# A nanobody against a plasmid stabilization system protein

The target is a plasmid stabilization system protein from Hyphomicrobiales.

Target sequence: MKLLVAEAAQADLQRLHTFLSDVNLESAHRAVAAITNAIDSLDLFPDRGRPSPIPFIRELIVPFGSSNYVVRYTHNAERDELIVLRIWHGRESRE

Starting nanobody, numbered sequentially along the chain: QVQLQESGGGLVQAGGSLRLSCAASGRTSSIKIMGWFRQAPGKEREFVAAVYLRVGLTYYADSVKGRFTISRDNAKNTVFLQMNSLKPEDTAVYYCAGDERPDPEAFRGEADYWGKGTQVTVSS

Co-folded model of the target and the binder:
């Protein structure tokens, strides 16, 4: 399966890491590890993310402490392709 | 087994630039993070820069931020270190490192795989 991470998602992760690093570097490291492990799991379980209101788009919930991160992605089963589109913290306003 | 091969080292005057490359071969699909360490004579090996290969997140040591840029070409299993505004203090052997764990703590000198190193010498 081909898994790609869009430029916007890469920028999202950099933003999240920078924010967490300013607060607590250890938490920033653990959050990145949790998010990357969750993204890697999509190699084996590409449909584990929940459906979203947008057609063909799924959202993977990544538990972290008392909150979570959300990985928004598409999966095209016919082409065996998956694109991570966006990543945000669960308390951010993204619909 | 993974093998890492550095290239691009050499002698450069202060203020100059060099570009290091590190090519990975073998079971490279298991590598999640790659990066660079350096060791000057008589000093401990220190972290320089790293990149998470899949997600593209980069890290830099404070001493190189703004001067060094790490990048990757996943199709060629290669990472690059562009070193600009070089200082005599940057003189060291530069080691490529790779790790199967997506944990930046692995880059405190305990990475799974190491290259043989390439010498960078910055003259004043």
């Amino acid at each position: 399966m081909k898994l790609l991470v869009a430029e916007a998602a890469q920028a999202d992760l950099q933003r999240l890491h920078t924010f967490l690093s300013d607060v607590n570097l250890e938490s920033a490291h653990r959050a990145v590890a949790a998010i990357t492990n969750a993204i890697d799991s999509l190699d084996l379980f590409p449909d584990r993310g929940r459906p979203s209101p947008i057609p063909f788009i799924r959202e993977l919930i990544v538990p972290f402490g008392s909150s979570n991160y959300v990985v928004r992605y598409t999966h095209n089963a016919e082409r065996d392709e998956l694109i991570v589109l966006r990543i945000w913290h669960g308390r951010e306003s993204r619909e | 087994q993974v093998q890492l091969q550095e290239s691009g080292g050499g002698l450069v005057q202060a203020g100059g630039s060099l570009r290091l490359s590190c090519a990975a071969s073998g079971r490279t699909s298991s590598i999640k993070i790659m990066g660079w360490f350096r060791q000057a004579p008589g000093k401990e090996r220190e972290f320089v820069a790293a990149v998470y290969l899949r997600v593209g997140l980069t890290y830099y040591a404070d001493s190189v931020k703004g001067r060094f840029t790490i990048s990757r070409d996943n199709a060629k299993n290669t990472v690059f270190l562009q070193m600009n505004s070089l200082k005599p203090e940057d003189t060291a052997v530069y080691y490529c490192a790779g790790d199967e764990r997506p944990d930046p703590e692995a880059f405190r000198g305990e990475a799974d795989y190491w290259g043989k190193g390439t010498q960078v010498t910055v003259s004043s």

All structures and effects on binding described here are computed predictions, presumably reasonable estimates but not measurements.

## Arg54→Asn

The first candidate carries Arg54→Asn in CDR2. In the parent, which is the starting nanobody, Arg54 forms salt bridges with target Asp40 and Asp43 and lies against target Leu3.

Applied to the parent, the mutation is predicted to disfavor binding strongly. The candidate cannot be placed on the target with confidence, so its contacts are unknown. Arginine offers a long, partly nonpolar stem and a positive tip, whereas asparagine is short and neutral. Losing both reach and charge beside an acidic patch is the likely cause. Arg54 stays.

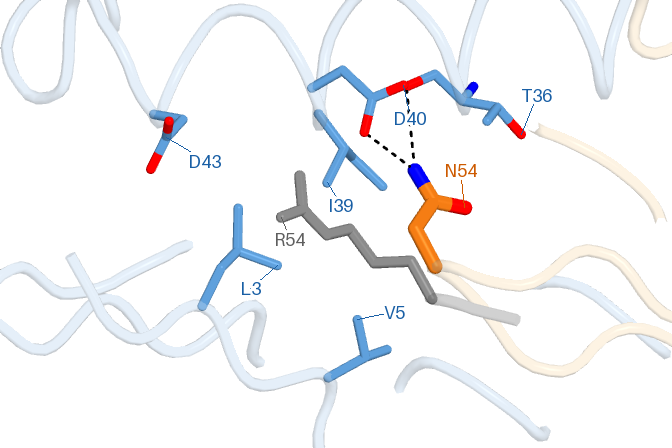
Arg54→Asn near target Leu3, Asp40 and Asp43, with the old side chain in gray, the new one in orange and target residues in blue. Here and below, any dashes link polar atoms that lie close in one sampled model; only those that persist from model to model count as bonds in the text.

## Gly56→Gln

Gly56→Gln adds a side chain to a CDR2 position that only grazes target Gln10.

Following this mutation, the nanobody is expected to bind less tightly. Gln56 settles against Gln10, but binder Tyr52 loses its contact with target Thr36. Glycine permits backbone angles that other residues resist, so the new contact may come at the price of a strained loop. The parent is retained.

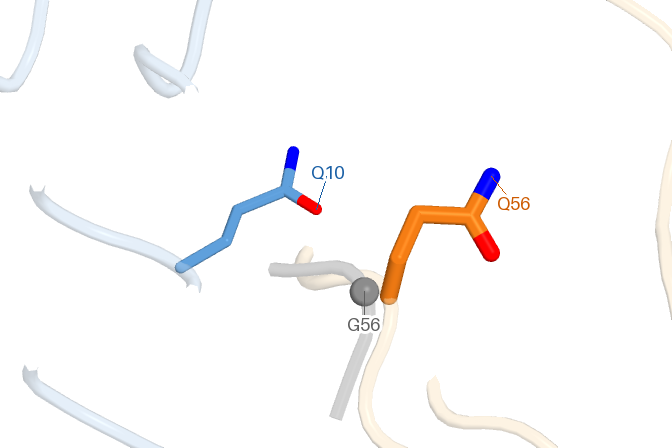
Gly56→Gln beside target Gln10.

## Glu110→Arg

Glu110→Arg reverses the charge of a CDR3 residue that has no persistent contact with the target.

As far as predicted binding goes, the mutation is neutral. Arg110 also stays clear of the target, and at this distance the sign of the charge apparently matters little. The mutation is not carried forward.

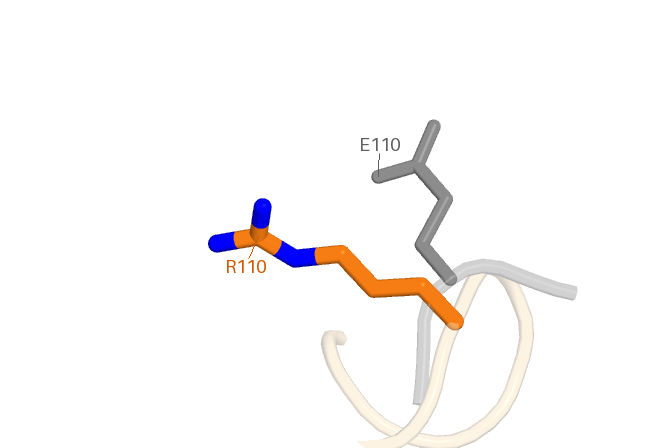
Glu110→Arg, with no target residue near enough to be shown.

## Tyr52→Leu

Tyr52→Leu replaces a CDR2 aromatic ring that rests on Val32 and Thr36, neighbors on one face of a target helix.

What the mutation does, in the model, is leave binding about as it was. Leu52 only brushes those residues. Binder Lys32 also loses its salt bridge with target Asp40, and binder Val55 loses touch with Thr36. Leucine may preserve enough nonpolar character to serve here, but the contacts do not explain why these losses cost so little. Tyr52 is kept.

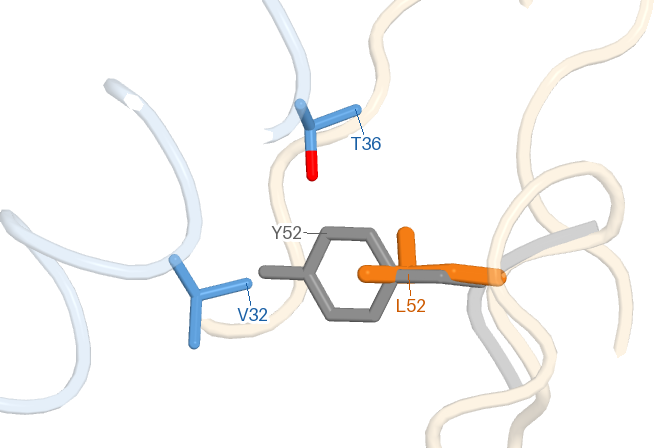
Tyr52→Leu opposite target Val32 and Thr36.

## Lys32→Gly

Lys32→Gly removes the side chain of a CDR1 residue that forms a salt bridge with target Asp40.

Predicted binding by this candidate trails that of the parent, and no reliable binding geometry emerges. Glycine cannot pair with the aspartate and may also loosen the loop. Since the salt bridge disappears in the Tyr52→Leu candidate without evident cost, its loss is probably only part of the explanation. Lys32 stays.

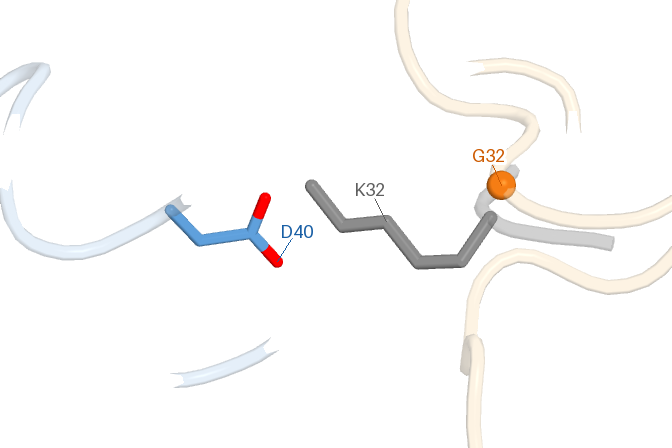
Lys32→Gly near target Asp40.

## Leu57→Trp

Leu57→Trp enlarges a CDR2 side chain that nestles among target Leu13, Gln14, His17 and Val32.

The mutation is computed to disfavor binding. Trp57 keeps contact with Leu13, His17 and Val32, exchanges Gln14 for His29, and forms a hydrogen bond with His17. Its neighbors in the binder shift as well: Val55 leaves target Thr36, and Tyr59 moves from His17 to His29. The indole seems too bulky to fit between the target's helices without disturbing the loop, and a new hydrogen bond does not compensate. The parent keeps Leu57.

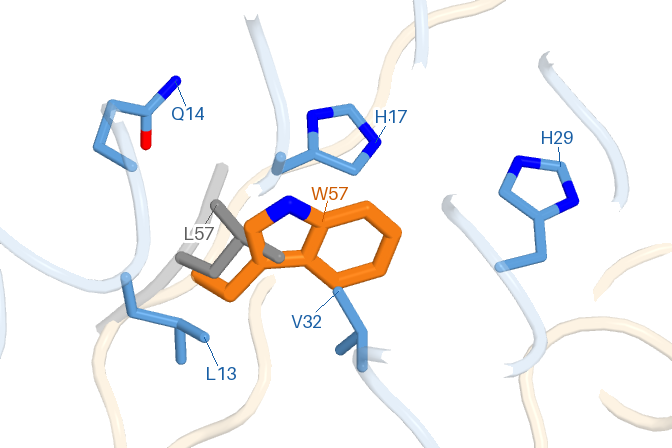
Leu57→Trp among target Leu13, Gln14, His17, His29 and Val32.

## Lys32→Tyr

Lys32→Tyr puts an aromatic ring in place of the CDR1 lysine that pairs with target Asp40.

With this mutation, the nanobody is expected to bind much less tightly, and its position on the target is too uncertain to assign contacts. Both glycine and tyrosine lack the positive charge, which suggests that a flexible cation suits this site. The heavier penalty for tyrosine may reflect the added difficulty of fitting a rigid ring. The parent is unchanged.

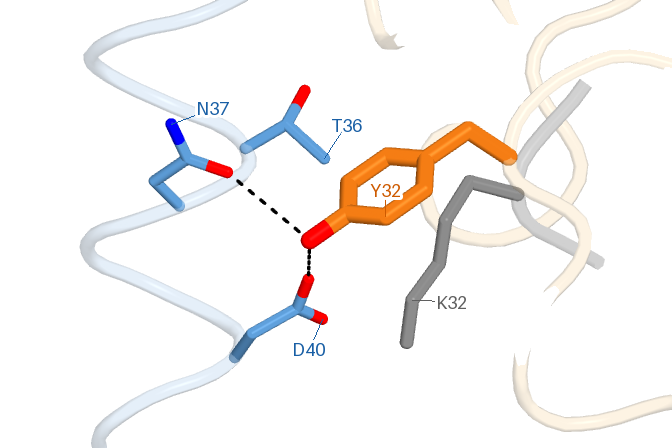
Lys32→Tyr near target Thr36, Asn37 and Asp40.

## Tyr59→Lys

Tyr59→Lys substitutes a flexible, charged chain for a CDR2 ring that leans on target His17.

For predicted binding, the mutation is essentially neutral. Lys59 makes only glancing contact with target His17 and His29, and the salt bridge from binder Lys32 to Asp40 is lost. The ring's contact with His17 therefore appears to contribute little in this parent. The mutation is not adopted.

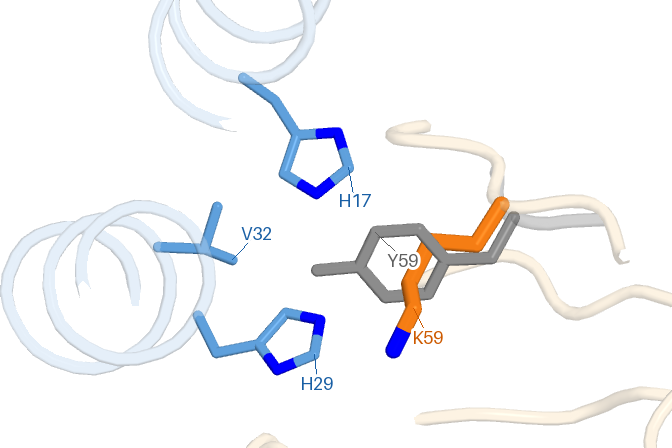
Tyr59→Lys near target His17, His29 and Val32.

## Gly56→Tyr

Gly56→Tyr places a large ring at the CDR2 position that skims target Gln10.

The mutation's predicted effect is to reduce binding. Residue 56 now forms a backbone hydrogen bond with Gln10, binder Arg54 gains contact with target Ile39, and binder Tyr59 reaches His29. As with glutamine here, Tyr52 comes away from Thr36. Two quite different side chains add contacts yet fare worse, which suggests that the loop depends on glycine's small size or backbone freedom. Gly56 remains.

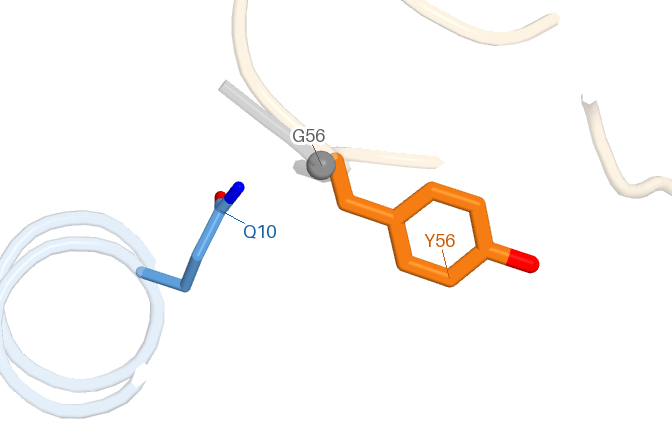
Gly56→Tyr beside target Gln10.

## Ala106→Asp

Ala106→Asp introduces a negative charge at a CDR3 position with no lasting target contact.

Computed binding by this candidate resembles that of the parent. Asp106 finds no partner on the target either, and probably remains in solvent, where a carboxylate is easily accommodated. The parent is retained.

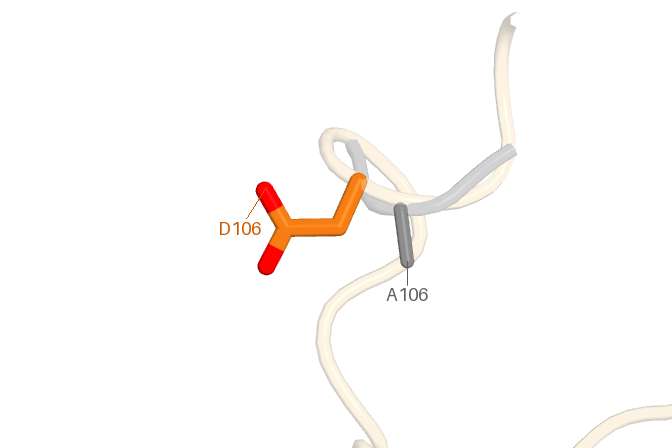
Ala106→Asp, with no target residue close enough to appear.

## Pro104→Ile

Pro104→Ile alters a CDR3 residue that sits against target His29.

Applied to the parent, this mutation is predicted to favor binding. Ile104 keeps the His29 contact, and binder Pro102 now meets target Thr36. In CDR2, Tyr52 and Val55 lose contact with Thr36, and Leu57 with target Leu13. Exchanging proline's constrained ring for a branched hydrocarbon may let CDR3 settle better along the helix, although the contacts alone do not account for the net gain. This candidate becomes the parent.

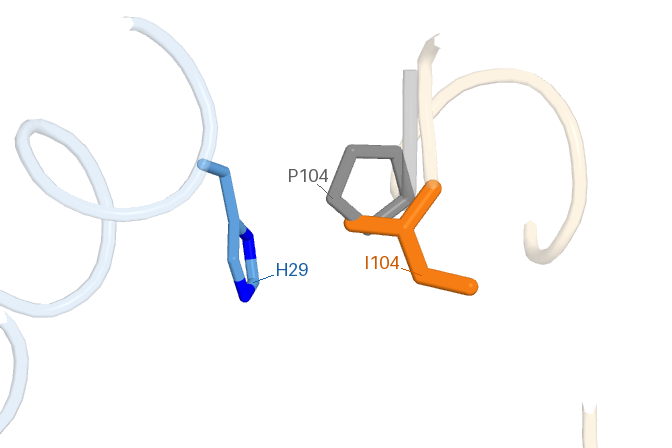
Pro104→Ile against target His29.

## Glu105→Asp

Glu105→Asp shortens an acidic CDR3 side chain by one methylene group. In the new parent, Glu105 lies against target His29.

Following the mutation, the nanobody is expected to bind more tightly. Asp105 preserves that contact and adds a hydrogen bond to His29. The charge is unchanged, so geometry is the likely reason: the shorter chain seems to hold its carboxylate at a suitable distance from the imidazole, with less flexibility to give up. Asp105 joins Ile104 in the parent.

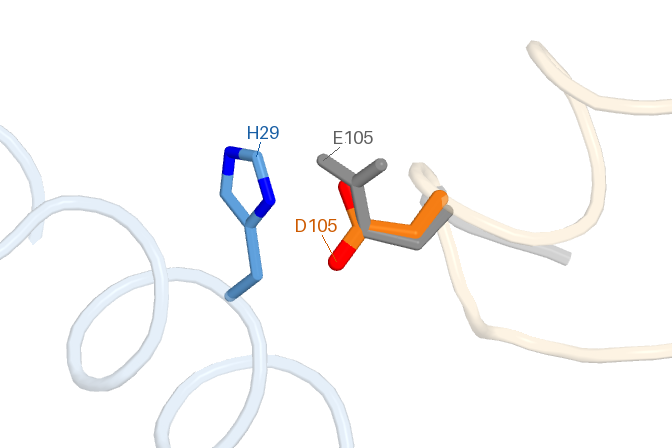
Glu105→Asp beside target His29.

## Thr58→Val

Thr58→Val exchanges a hydroxyl for a methyl group at a CDR2 position in faint contact with target Gln14.

As far as modelled binding goes, the mutation is neutral. Val58 has nearly the same shape and the same marginal contact, suggesting that the hydroxyl does little for recognition. Thr58 is kept.

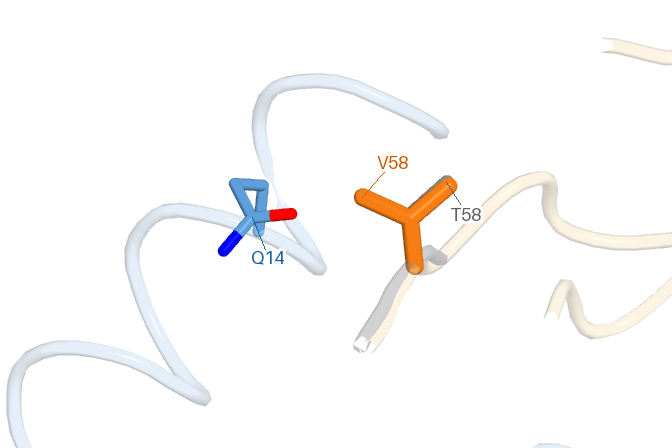
Thr58→Val near target Gln14.

## Asp105→His

Asp105→His replaces the CDR3 carboxylate that touches and hydrogen-bonds to target His29.

What this mutation does, by prediction, is reduce binding. His105 merely brushes target Glu26 and His29, the hydrogen bond is gone, and binder Pro102 loses contact with Thr36. A bulkier, largely neutral ring apparently cannot take the carboxylate's place. Aspartate's advantage over both glutamate and histidine points to a need for a short hydrogen-bond acceptor. Asp105 stays.

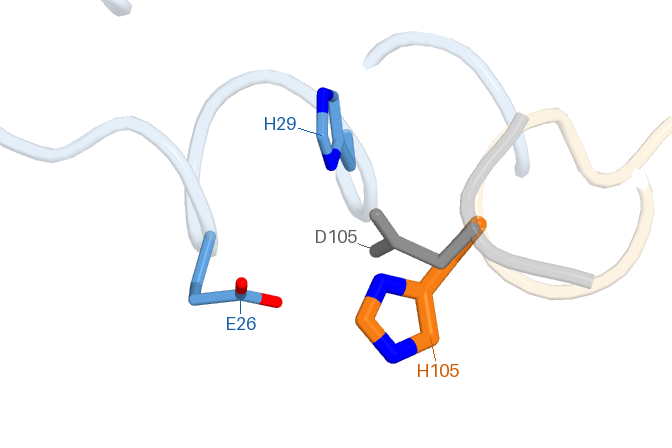
Asp105→His near target Glu26 and His29.

## Pro102→Asn

Pro102→Asn brings a polar amide to a CDR3 position where proline rests on target Thr36.

Predicted binding by this candidate far surpasses that of the parent. Asn102 retains the Thr36 contact and forms hydrogen bonds with target Asn37 and Asp40. Binder Tyr52 and Val55 also regain their contacts with Thr36. An amide can both donate and accept hydrogen bonds, while proline's side chain can do neither. Asparagine thus probably satisfies the polar face of this helix and helps CDR2 and CDR3 engage it together. The candidate becomes the parent.

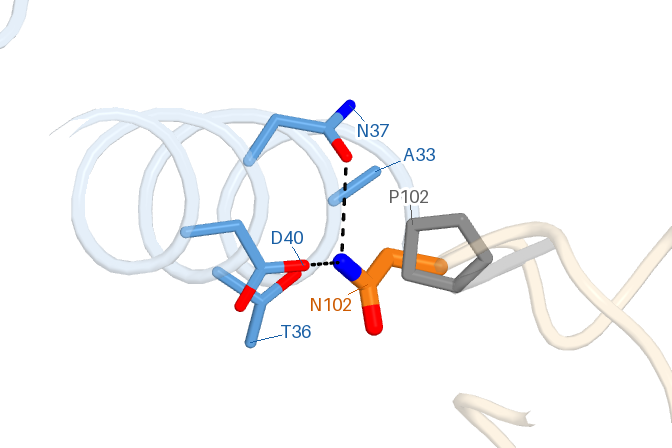
Pro102→Asn facing target Ala33, Thr36, Asn37 and Asp40.

## Asn102→Ser

Asn102→Ser substitutes a smaller polar group for the amide that contacts target Thr36 and hydrogen-bonds to Asn37 and Asp40.

The mutation is predicted to disfavor binding. Ser102 lies at the edge of contact with target Ala33, Thr36, Asn37 and Asp40, and the hydrogen bonds are lost. Polarity alone seems insufficient, since a short hydroxyl lacks the amide's reach and its separate donor and acceptor groups. The parent keeps Asn102.

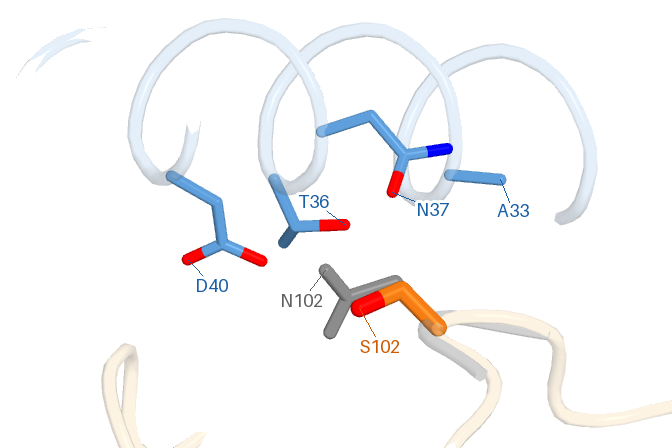
Asn102→Ser facing target Ala33, Thr36, Asn37 and Asp40.

## Tyr59→Asn

Tyr59→Asn shrinks a CDR2 residue that, in the current parent, touches target His17 and His29 and forms a hydrogen bond with His17.

After this mutation, the nanobody is expected to bind about as tightly as the parent. Asn59 keeps only a light touch on His17, and binder Tyr52 slips off target Thr36. As the lysine substitution also suggests, position 59 is probably peripheral, with contacts that add little net stability. Tyr59 is retained.

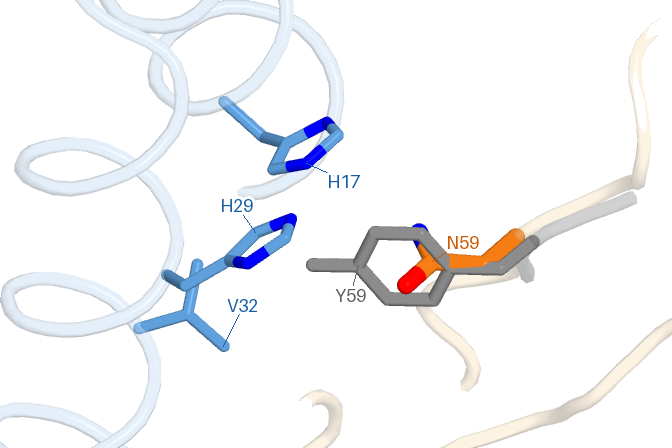
Tyr59→Asn near target His17, His29 and Val32.

## Tyr59→Phe

Tyr59→Phe removes just the hydroxyl from the residue that hydrogen-bonds to target His17 and lies against both His17 and His29.

In terms of predicted binding, the mutation is neutral. Phe59 still rests on His17 but loses the hydrogen bond and the His29 contact, while binder Leu57 regains contact with target Leu13. An exposed hydrogen bond often gains little over bonding to water, which could explain the tolerance. The parent is unchanged.

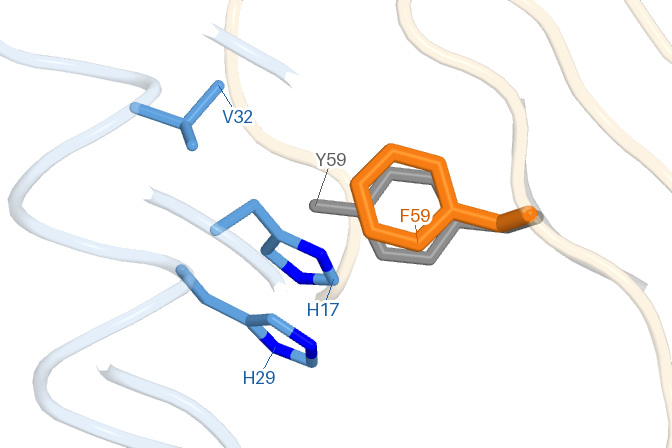
Tyr59→Phe near target His17, His29 and Val32.

## The final design

The best design combines Pro104→Ile, Glu105→Asp and Pro102→Asn, all in CDR3. It is predicted to bind far better than the starting nanobody, and its interface is modelled with confidence.

Final sequence: QVQLQESGGGLVQAGGSLRLSCAASGRTSSIKIMGWFRQAPGKEREFVAAVYLRVGLTYYADSVKGRFTISRDNAKNTVFLQMNSLKPEDTAVYYCAGDERNDIDAFRGEADYWGKGTQVTVSS

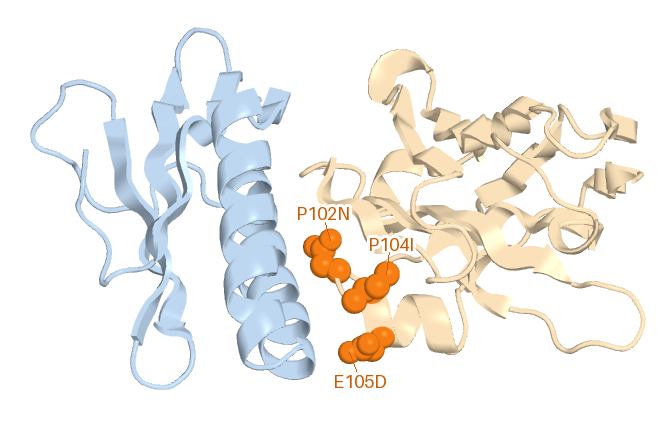
The whole final complex, with the target in pale blue, the binder in pale orange and the side chains that differ from the start as orange spheres.

## What the target wants from a binder

The predictions favor positive side chains facing the target's acidic patch: binder Arg54 against Asp40 and Asp43, and binder Lys32 against Asp40. Every uncharged replacement tried at these positions weakens predicted binding. Next to them, binder position 102 is best served by an amide that can cover target Thr36 while bonding to Asn37 and Asp40. At target His29, the preferred combination is a branched nonpolar residue at binder position 104 and a short carboxylate at 105.

Binder Tyr52, Val55 and Leu57 cover the less polar surface around target Leu13, Val32 and Thr36. Moderate size appears sufficient there, since leucine is tolerated at 52 and outperforms tryptophan at 57. Binder positions 58, 59, 106 and 110 accept the substitutions tried with little predicted effect.

The predictions argue against adding a side chain at Gly56, enlarging Leu57, shortening Asn102 to serine or placing histidine at 105. Extra contacts alone do not ensure a gain. The favored side chains appear to be those whose length and bonding groups match the target without crowding the loops that carry them.